Side-chain substitutions in a minibinder against a CheW-like protein

The target was a CheW-like domain-containing protein from Pseudomonadota: MDQGKETMVRQLITFQVGAQCLGVDIMATREIRAWAPTTPLPHAAAYVRGVVNLRGTVLPVIDLSARLGWGDTDPSARHVIMVLQIGDRPHGLIVDAVNDIASIDENDVQPPPPIGMNADDELLDGITSVDGQMVMILNLERLARDFGEIEVAPLAA

The starting binder had 67 residues: PPPFRAYSPDDERLPAGWVVARYGDSVVGFDGDYPYLVLDPDERDFDPDVLREMLRLFNEAREARRQ

All structures and binding outcomes described here came from computation, and none was measured.

The site centered on the target strand from Arg30 to Ala34, which paired with the binder's third strand through backbone hydrogen bonds. A binder loop covered target Ile26 and Met27, while the binder's helix lay against the target strand from Val98 to Ile101. Each candidate was made from the best design so far, the incumbent, and compared with it.

The first candidate was L39M/F46R/R52E. Leu39 had packed against target Ile26 and Thr29, Phe46 had covered target Ile26 and Met27, and Arg52 had formed a salt bridge with target Asp100. Should these substitutions be adopted, the prediction ran, the target would be held far more weakly. No reliable pose emerged; lost nonpolar packing and charge reversal were both plausible causes.

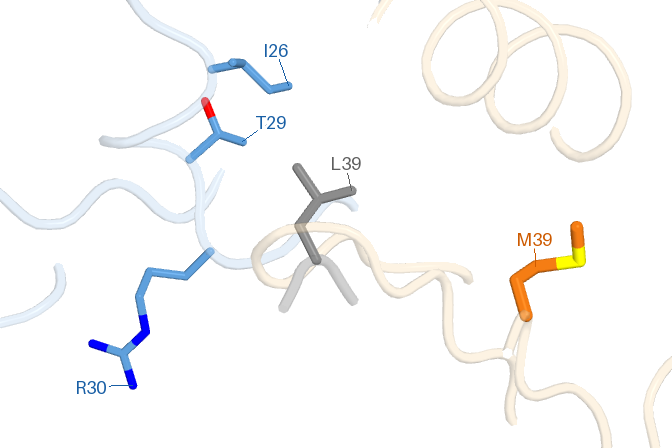
L39M laid onto the earlier pose, with the old side chain gray, the new one orange, and target Ile26, Thr29 and Arg30 blue. These views use one predicted model apiece and draw its polar contacts as dashes; the text goes by what most predictions agree on, which may be fewer bonds.

P48V replaced a helix proline that rested on target Gln11. When it was modeled, the complex was essentially unaffected. Valine made the same contact and was not retained.

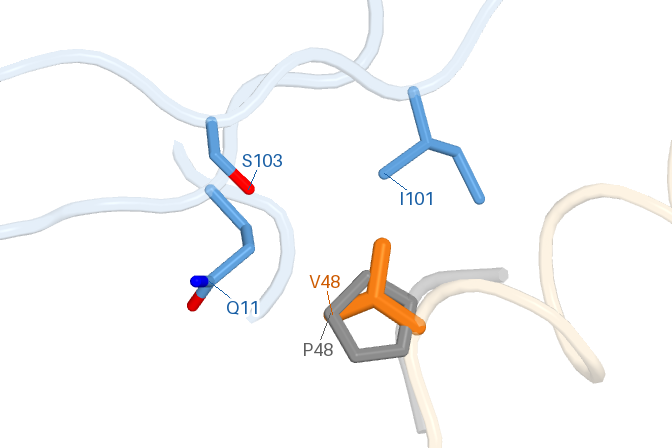
P48V beside target Gln11, Ile101 and Ser103.

Y34W/Y36F/R62V altered loop Tyr34, which grazed the target around Trp35; strand Tyr36, which lay on target Arg33; and helix Arg62, which touched target Ala34, Val80 and the Arg78 backbone. The computed reading was probably no real difference, and the incumbent stayed. Tryptophan settled against target Ala34, Trp35 and Ala36, while phenylalanine and valine made only glancing contacts, so gains and losses may have canceled.

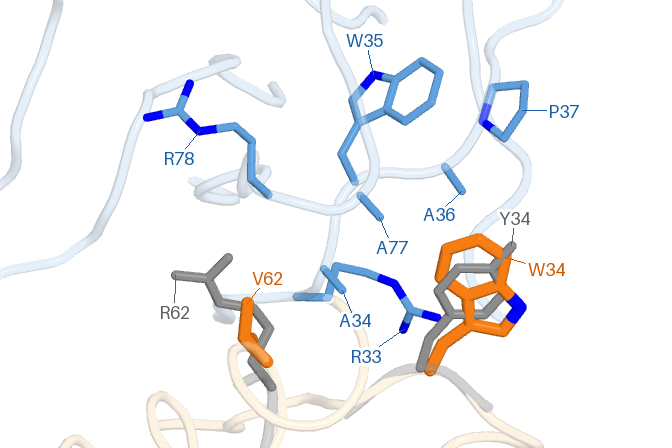
Y34W and R62V with target Ala34, Trp35, Ala36, Ala77 and Arg78.

R62L changed that helix arginine alone, removing its hydrogen bond to the target Arg78 backbone. Predicted recognition improved, and this candidate became the incumbent. Leucine packed only against target Ala34. A medium-sized nonpolar side chain perhaps covered that methyl group without the cost of partly burying a charge, whereas the shorter valine had scarcely reached it.

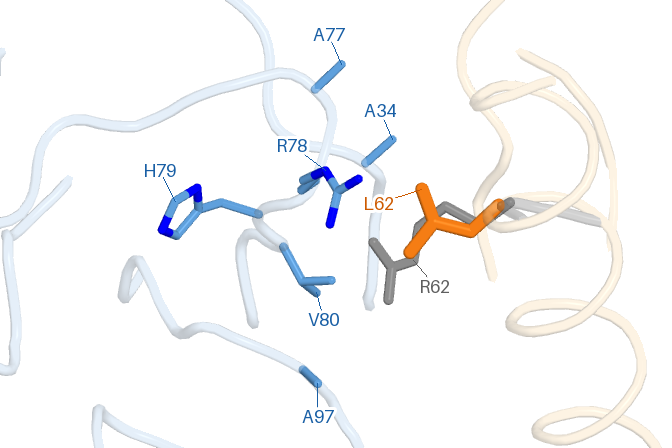
R62L near target Ala34, Arg78 and Val80.

Y36R replaced the strand tyrosine lying on target Arg33. Its computed affinity came out ahead, and it was carried forward with R62L. Arginine kept that packing, and binder Leu51 gained contacts with target Ile26 and Ile101. The new charge sat near the likewise positive target Arg55, so the benefit may have been indirect.

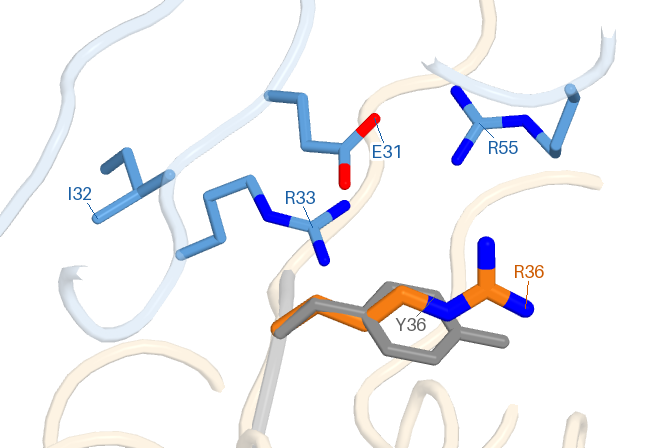
Y36R among target Glu31, Arg33 and Arg55.

R36W/V38D/P48I changed that arginine, together with Val38, which rested on target Glu31, and Pro48, now only brushing target Gln11 and Ile101. Were it adopted, the target was expected to be held more weakly. Tryptophan hydrogen-bonded to target Glu31 and isoleucine reached target Ile101 through Ser103, but aspartate put a negative charge beside that same glutamate. Repulsion and aspartate's poor fit to strands may have outweighed the added contacts.

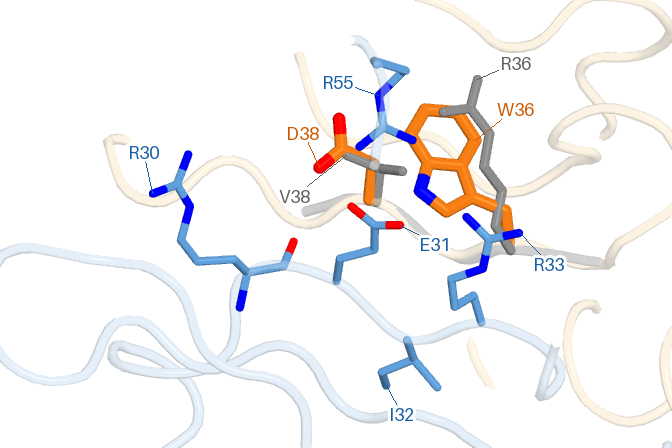
R36W and V38D with target Glu31, Arg33 and Arg55.

F46Y added a hydroxyl to the loop phenylalanine, which covered target Ile26 and Met27 and made a backbone hydrogen bond to target Gln11. When it was modeled, the complex was greatly destabilized. No dependable arrangement was found, suggesting that this nonpolar patch could not accommodate the polar tip.

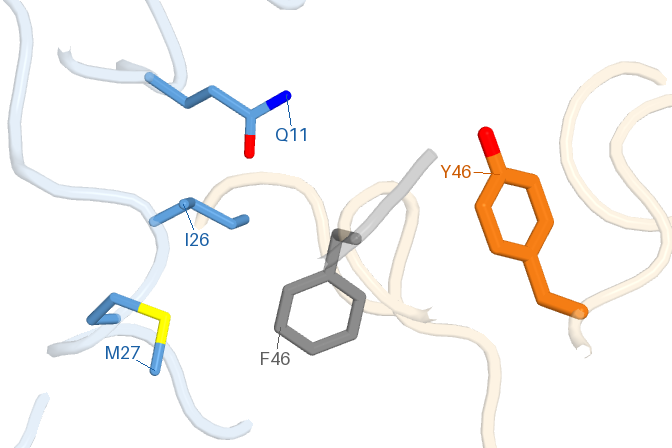
F46Y laid onto the earlier pose, with target Gln11, Ile26 and Met27.

F58M replaced a helix ring that contacted target Ile32, Arg33 and Val80. The prediction pointed to a large loss in affinity. Methionine kept the first two contacts but lost the third; the broad, rigid ring was apparently better at spanning all three.

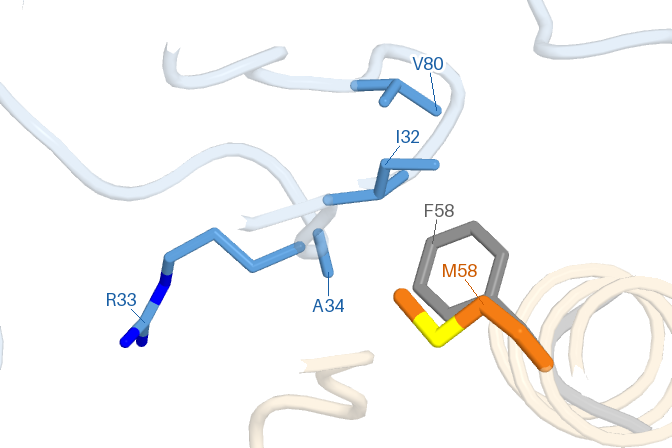
F58M against target Ile32, Arg33, Ala34 and Val80.

L39T/E43F/R52V changed the leucine on target Ile26 and Thr29, a loop glutamate skimming target Met27, and the arginine paired with target Asp100. Modeled recognition was far poorer than in the incumbent. The binder could not be placed with confidence, although valine necessarily forfeited the salt bridge and threonine offered less nonpolar surface.

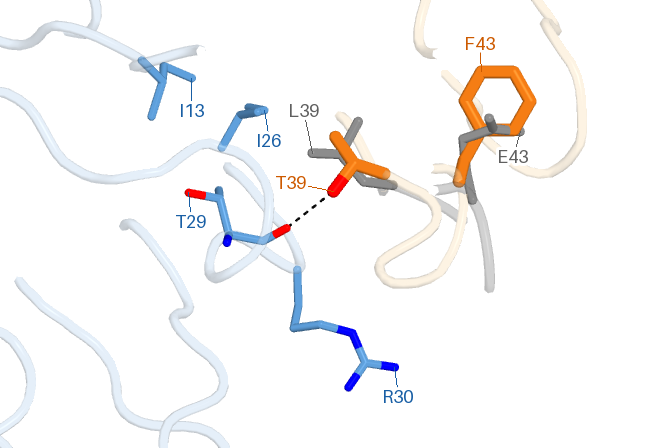
L39T and E43F with target Ile13, Ile26, Thr29 and Arg30.

F46Q put an amide in place of the ring over target Ile26 and Met27. Its predicted affinity came out far behind. As with tyrosine, no trustworthy pose resulted, consistent with a patch that disfavored polar groups.

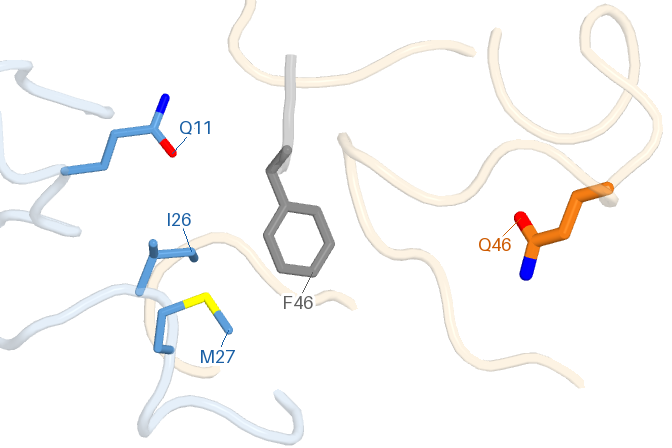
F46Q laid onto the earlier pose, with target Gln11, Ile26 and Met27.

E43M replaced the loop glutamate at the edge of target Met27. Should it be adopted, the target was predicted to be held about equally tightly, so the incumbent remained. Methionine packed against target Ile26 and Met27, but binder Phe46 and Leu51 lost contacts there, apparently trading one kind of coverage for another.

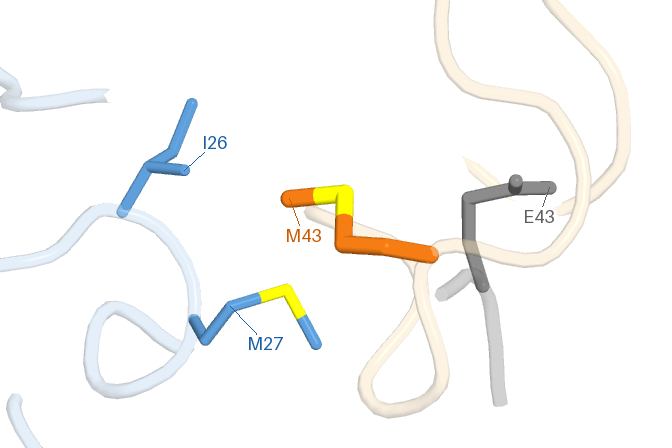
E43M beside target Ile26 and Met27.

P48L enlarged the residue that brushed target Gln11 and Ile101. The modeled complex was about as stable as before, and proline stayed. Leucine reached target Ile101, Ala102 and Ser103 while binder Leu51 lost target Ile26, possibly another even exchange.

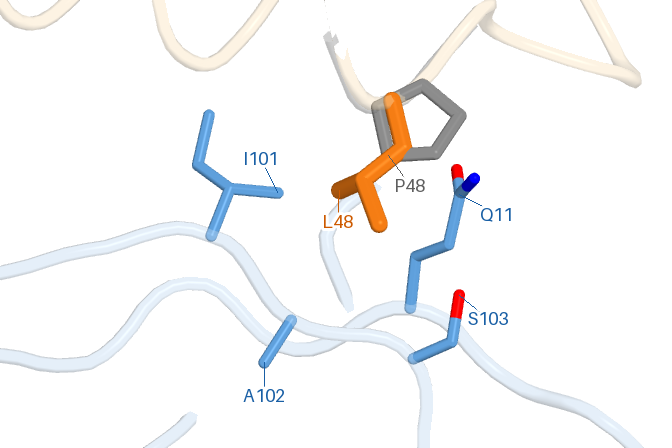
P48L with target Gln11, Ile101, Ala102 and Ser103.

A16S/V27T/E63A changed residues in a loop, the second strand and the helix, none in steady contact with the target. The computed reading was a probable gain in affinity, and all three entered the incumbent. The new residues made no steady contact either, and binder Arg36 merely drew near the like charge of target Arg33. The contacts did not explain the gain, nor could any one substitution be credited.

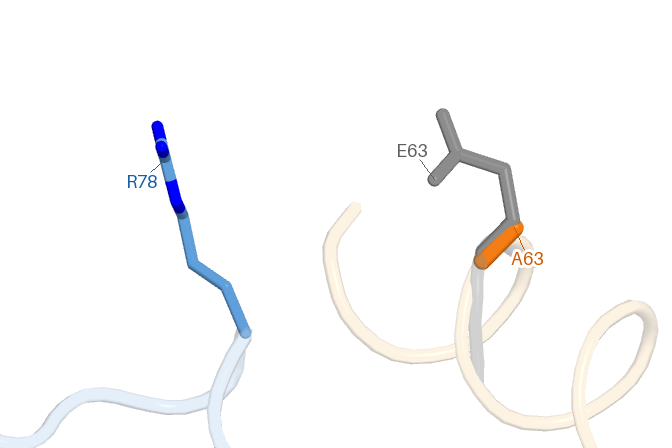
E63A with target Arg78.

E53I replaced another helix glutamate with no lasting target contact. Predicted recognition was poorer than in the incumbent. Isoleucine also stayed clear of the target, while binder Leu37 and Pro41 gained packing. Contacts therefore gave no explanation, though an exposed, branched nonpolar residue may have suited the helix less well.

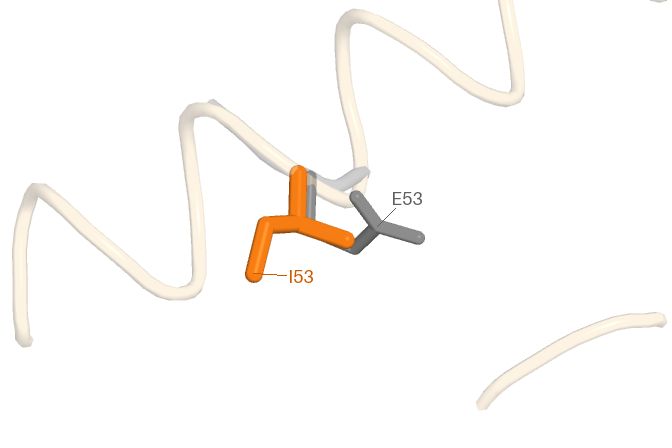
E53I, with no target residue close enough to be drawn.

P35D altered the strand proline that both packed against target Ala34 and shared a backbone hydrogen bond with it. Its computed affinity came out far behind. The hydrogen bond survived, but the packing vanished, as did binder Tyr34's contact with that alanine and binder Asp31's salt bridge to target Arg33. Proline probably held the adjoining loop in its binding shape.

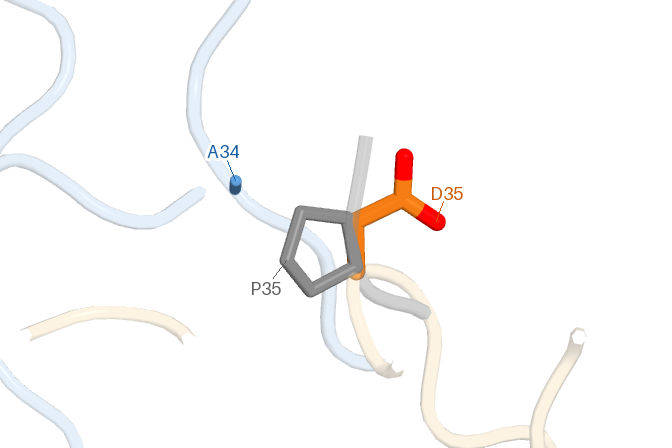
P35D beside target Ala34.

L51A shortened the helix leucine that bridged target Ile26 and Ile101. Were it adopted, the target was expected to be held more weakly. Alanine scarcely reached target Ile101, and binder Phe46 lost its contacts with target Gln11 and Met27, suggesting that leucine both filled space and supported the loop.

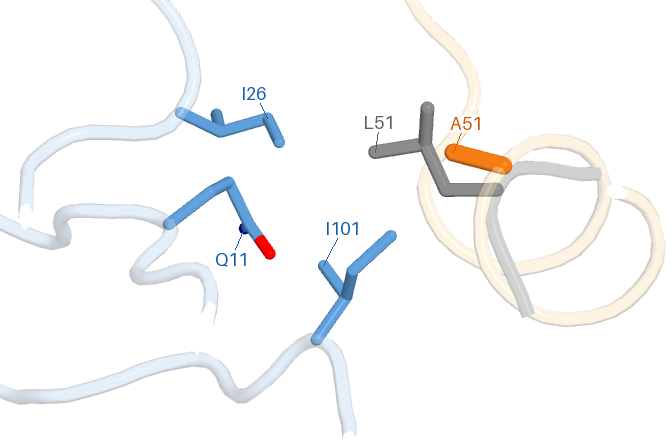
L51A with target Gln11, Ile26 and Ile101.

L39S changed only the strand leucine lying on target Ile26 and Thr29. When it was modeled, the complex was strongly destabilized. Serine kept the backbone hydrogen bond to target Arg30 but lost both packing contacts, implying that strand pairing needed nonpolar bulk beside it.

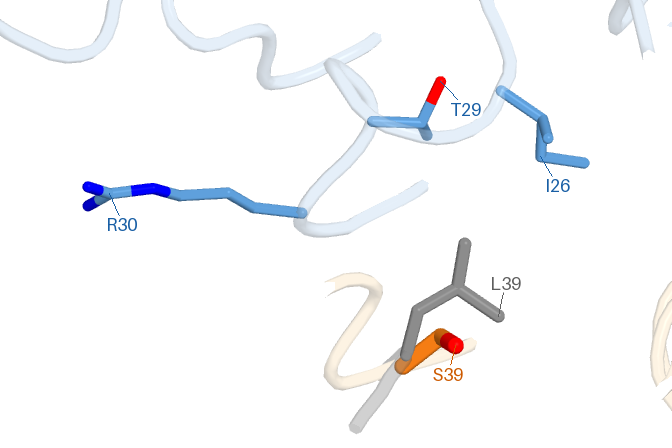
L39S with target Ile26, Thr29 and Arg30.

L39A/F46I/R52E altered the leucine and phenylalanine around target Ile26 and the arginine paired with target Asp100. The prediction read as a large loss in affinity. Alanine retained only the backbone bond, isoleucine just grazed target Ile26, and glutamate faced the like charge of target Asp100. Each could have contributed.

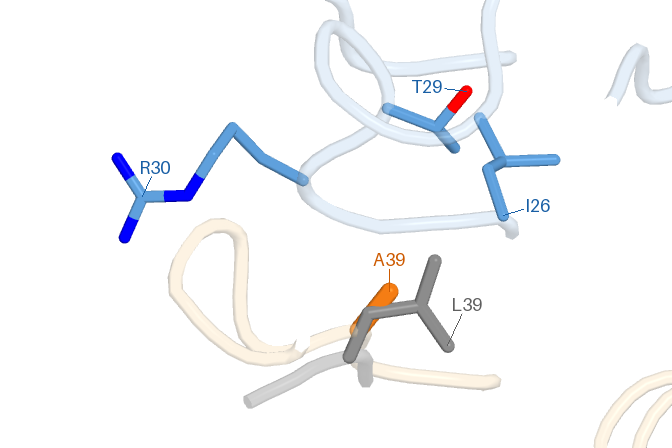
L39A with target Ile26, Thr29 and Arg30.

P35D/P48V/L51A changed the proline on target Ala34, the proline near target Gln11, and the leucine between target Ile26 and Ile101. Modeled recognition was far poorer than in the incumbent. Valine packed against target Gln11 and Ile101, but packing at binder positions 35 and 51 fell away, along with the salt bridge to target Arg33. The damage seen separately with P35D and L51A seemed to persist.

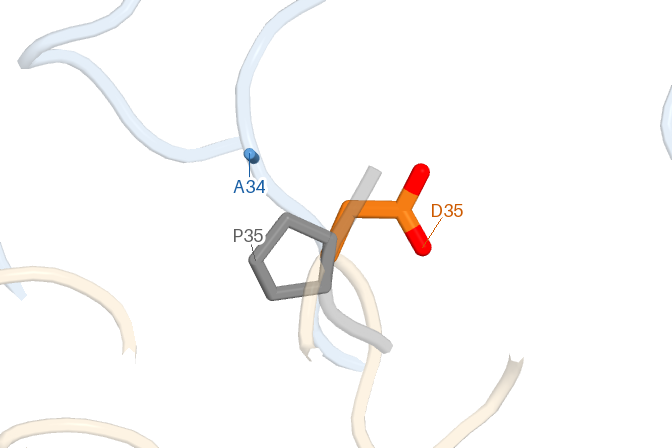
P35D next to target Ala34.

The best design overall carried A16S/V27T/Y36R/R62L/E63A and was predicted to bind far better than the starting one, with a confidently modeled interface. Its sequence was: PPPFRAYSPDDERLPSGWVVARYGDSTVGFDGDYPRLVLDPDERDFDPDVLREMLRLFNEALAARRQ

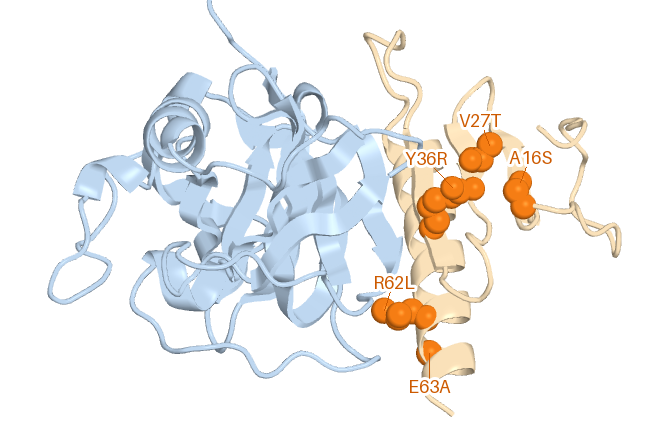
The final complex, with the target pale blue, the binder pale orange, and side chains that differ from the start as orange spheres.

The predictions favored a binder strand paired with target Arg30 to Ala34 and flanked by well-fitted nonpolar side chains. On the binder, these were Leu39, Phe46 and Leu51 around target Ile26, the Phe58 ring across target Ile32, Arg33 and Val80, and Pro35 and Leu62 on target Ala34. Arginine was preferred to tyrosine at binder position 36. The best design also kept salt bridges from binder Asp31 to target Arg33 and from binder Arg52 to target Asp100, although neither was tested alone.

The predictions disfavored shrinking binder Leu39 or Leu51, adding polarity at Phe46, exchanging the Phe58 ring for methionine, and replacing Pro35 with aspartate or Glu53 with isoleucine. Acidic residues facing target Glu31 or Asp100 also appeared only in poorer candidates, always alongside other substitutions. Extra packing from binder positions 43 and 48 brought no predicted benefit, so preserving the central contacts appeared to matter more than adding new ones at the rim.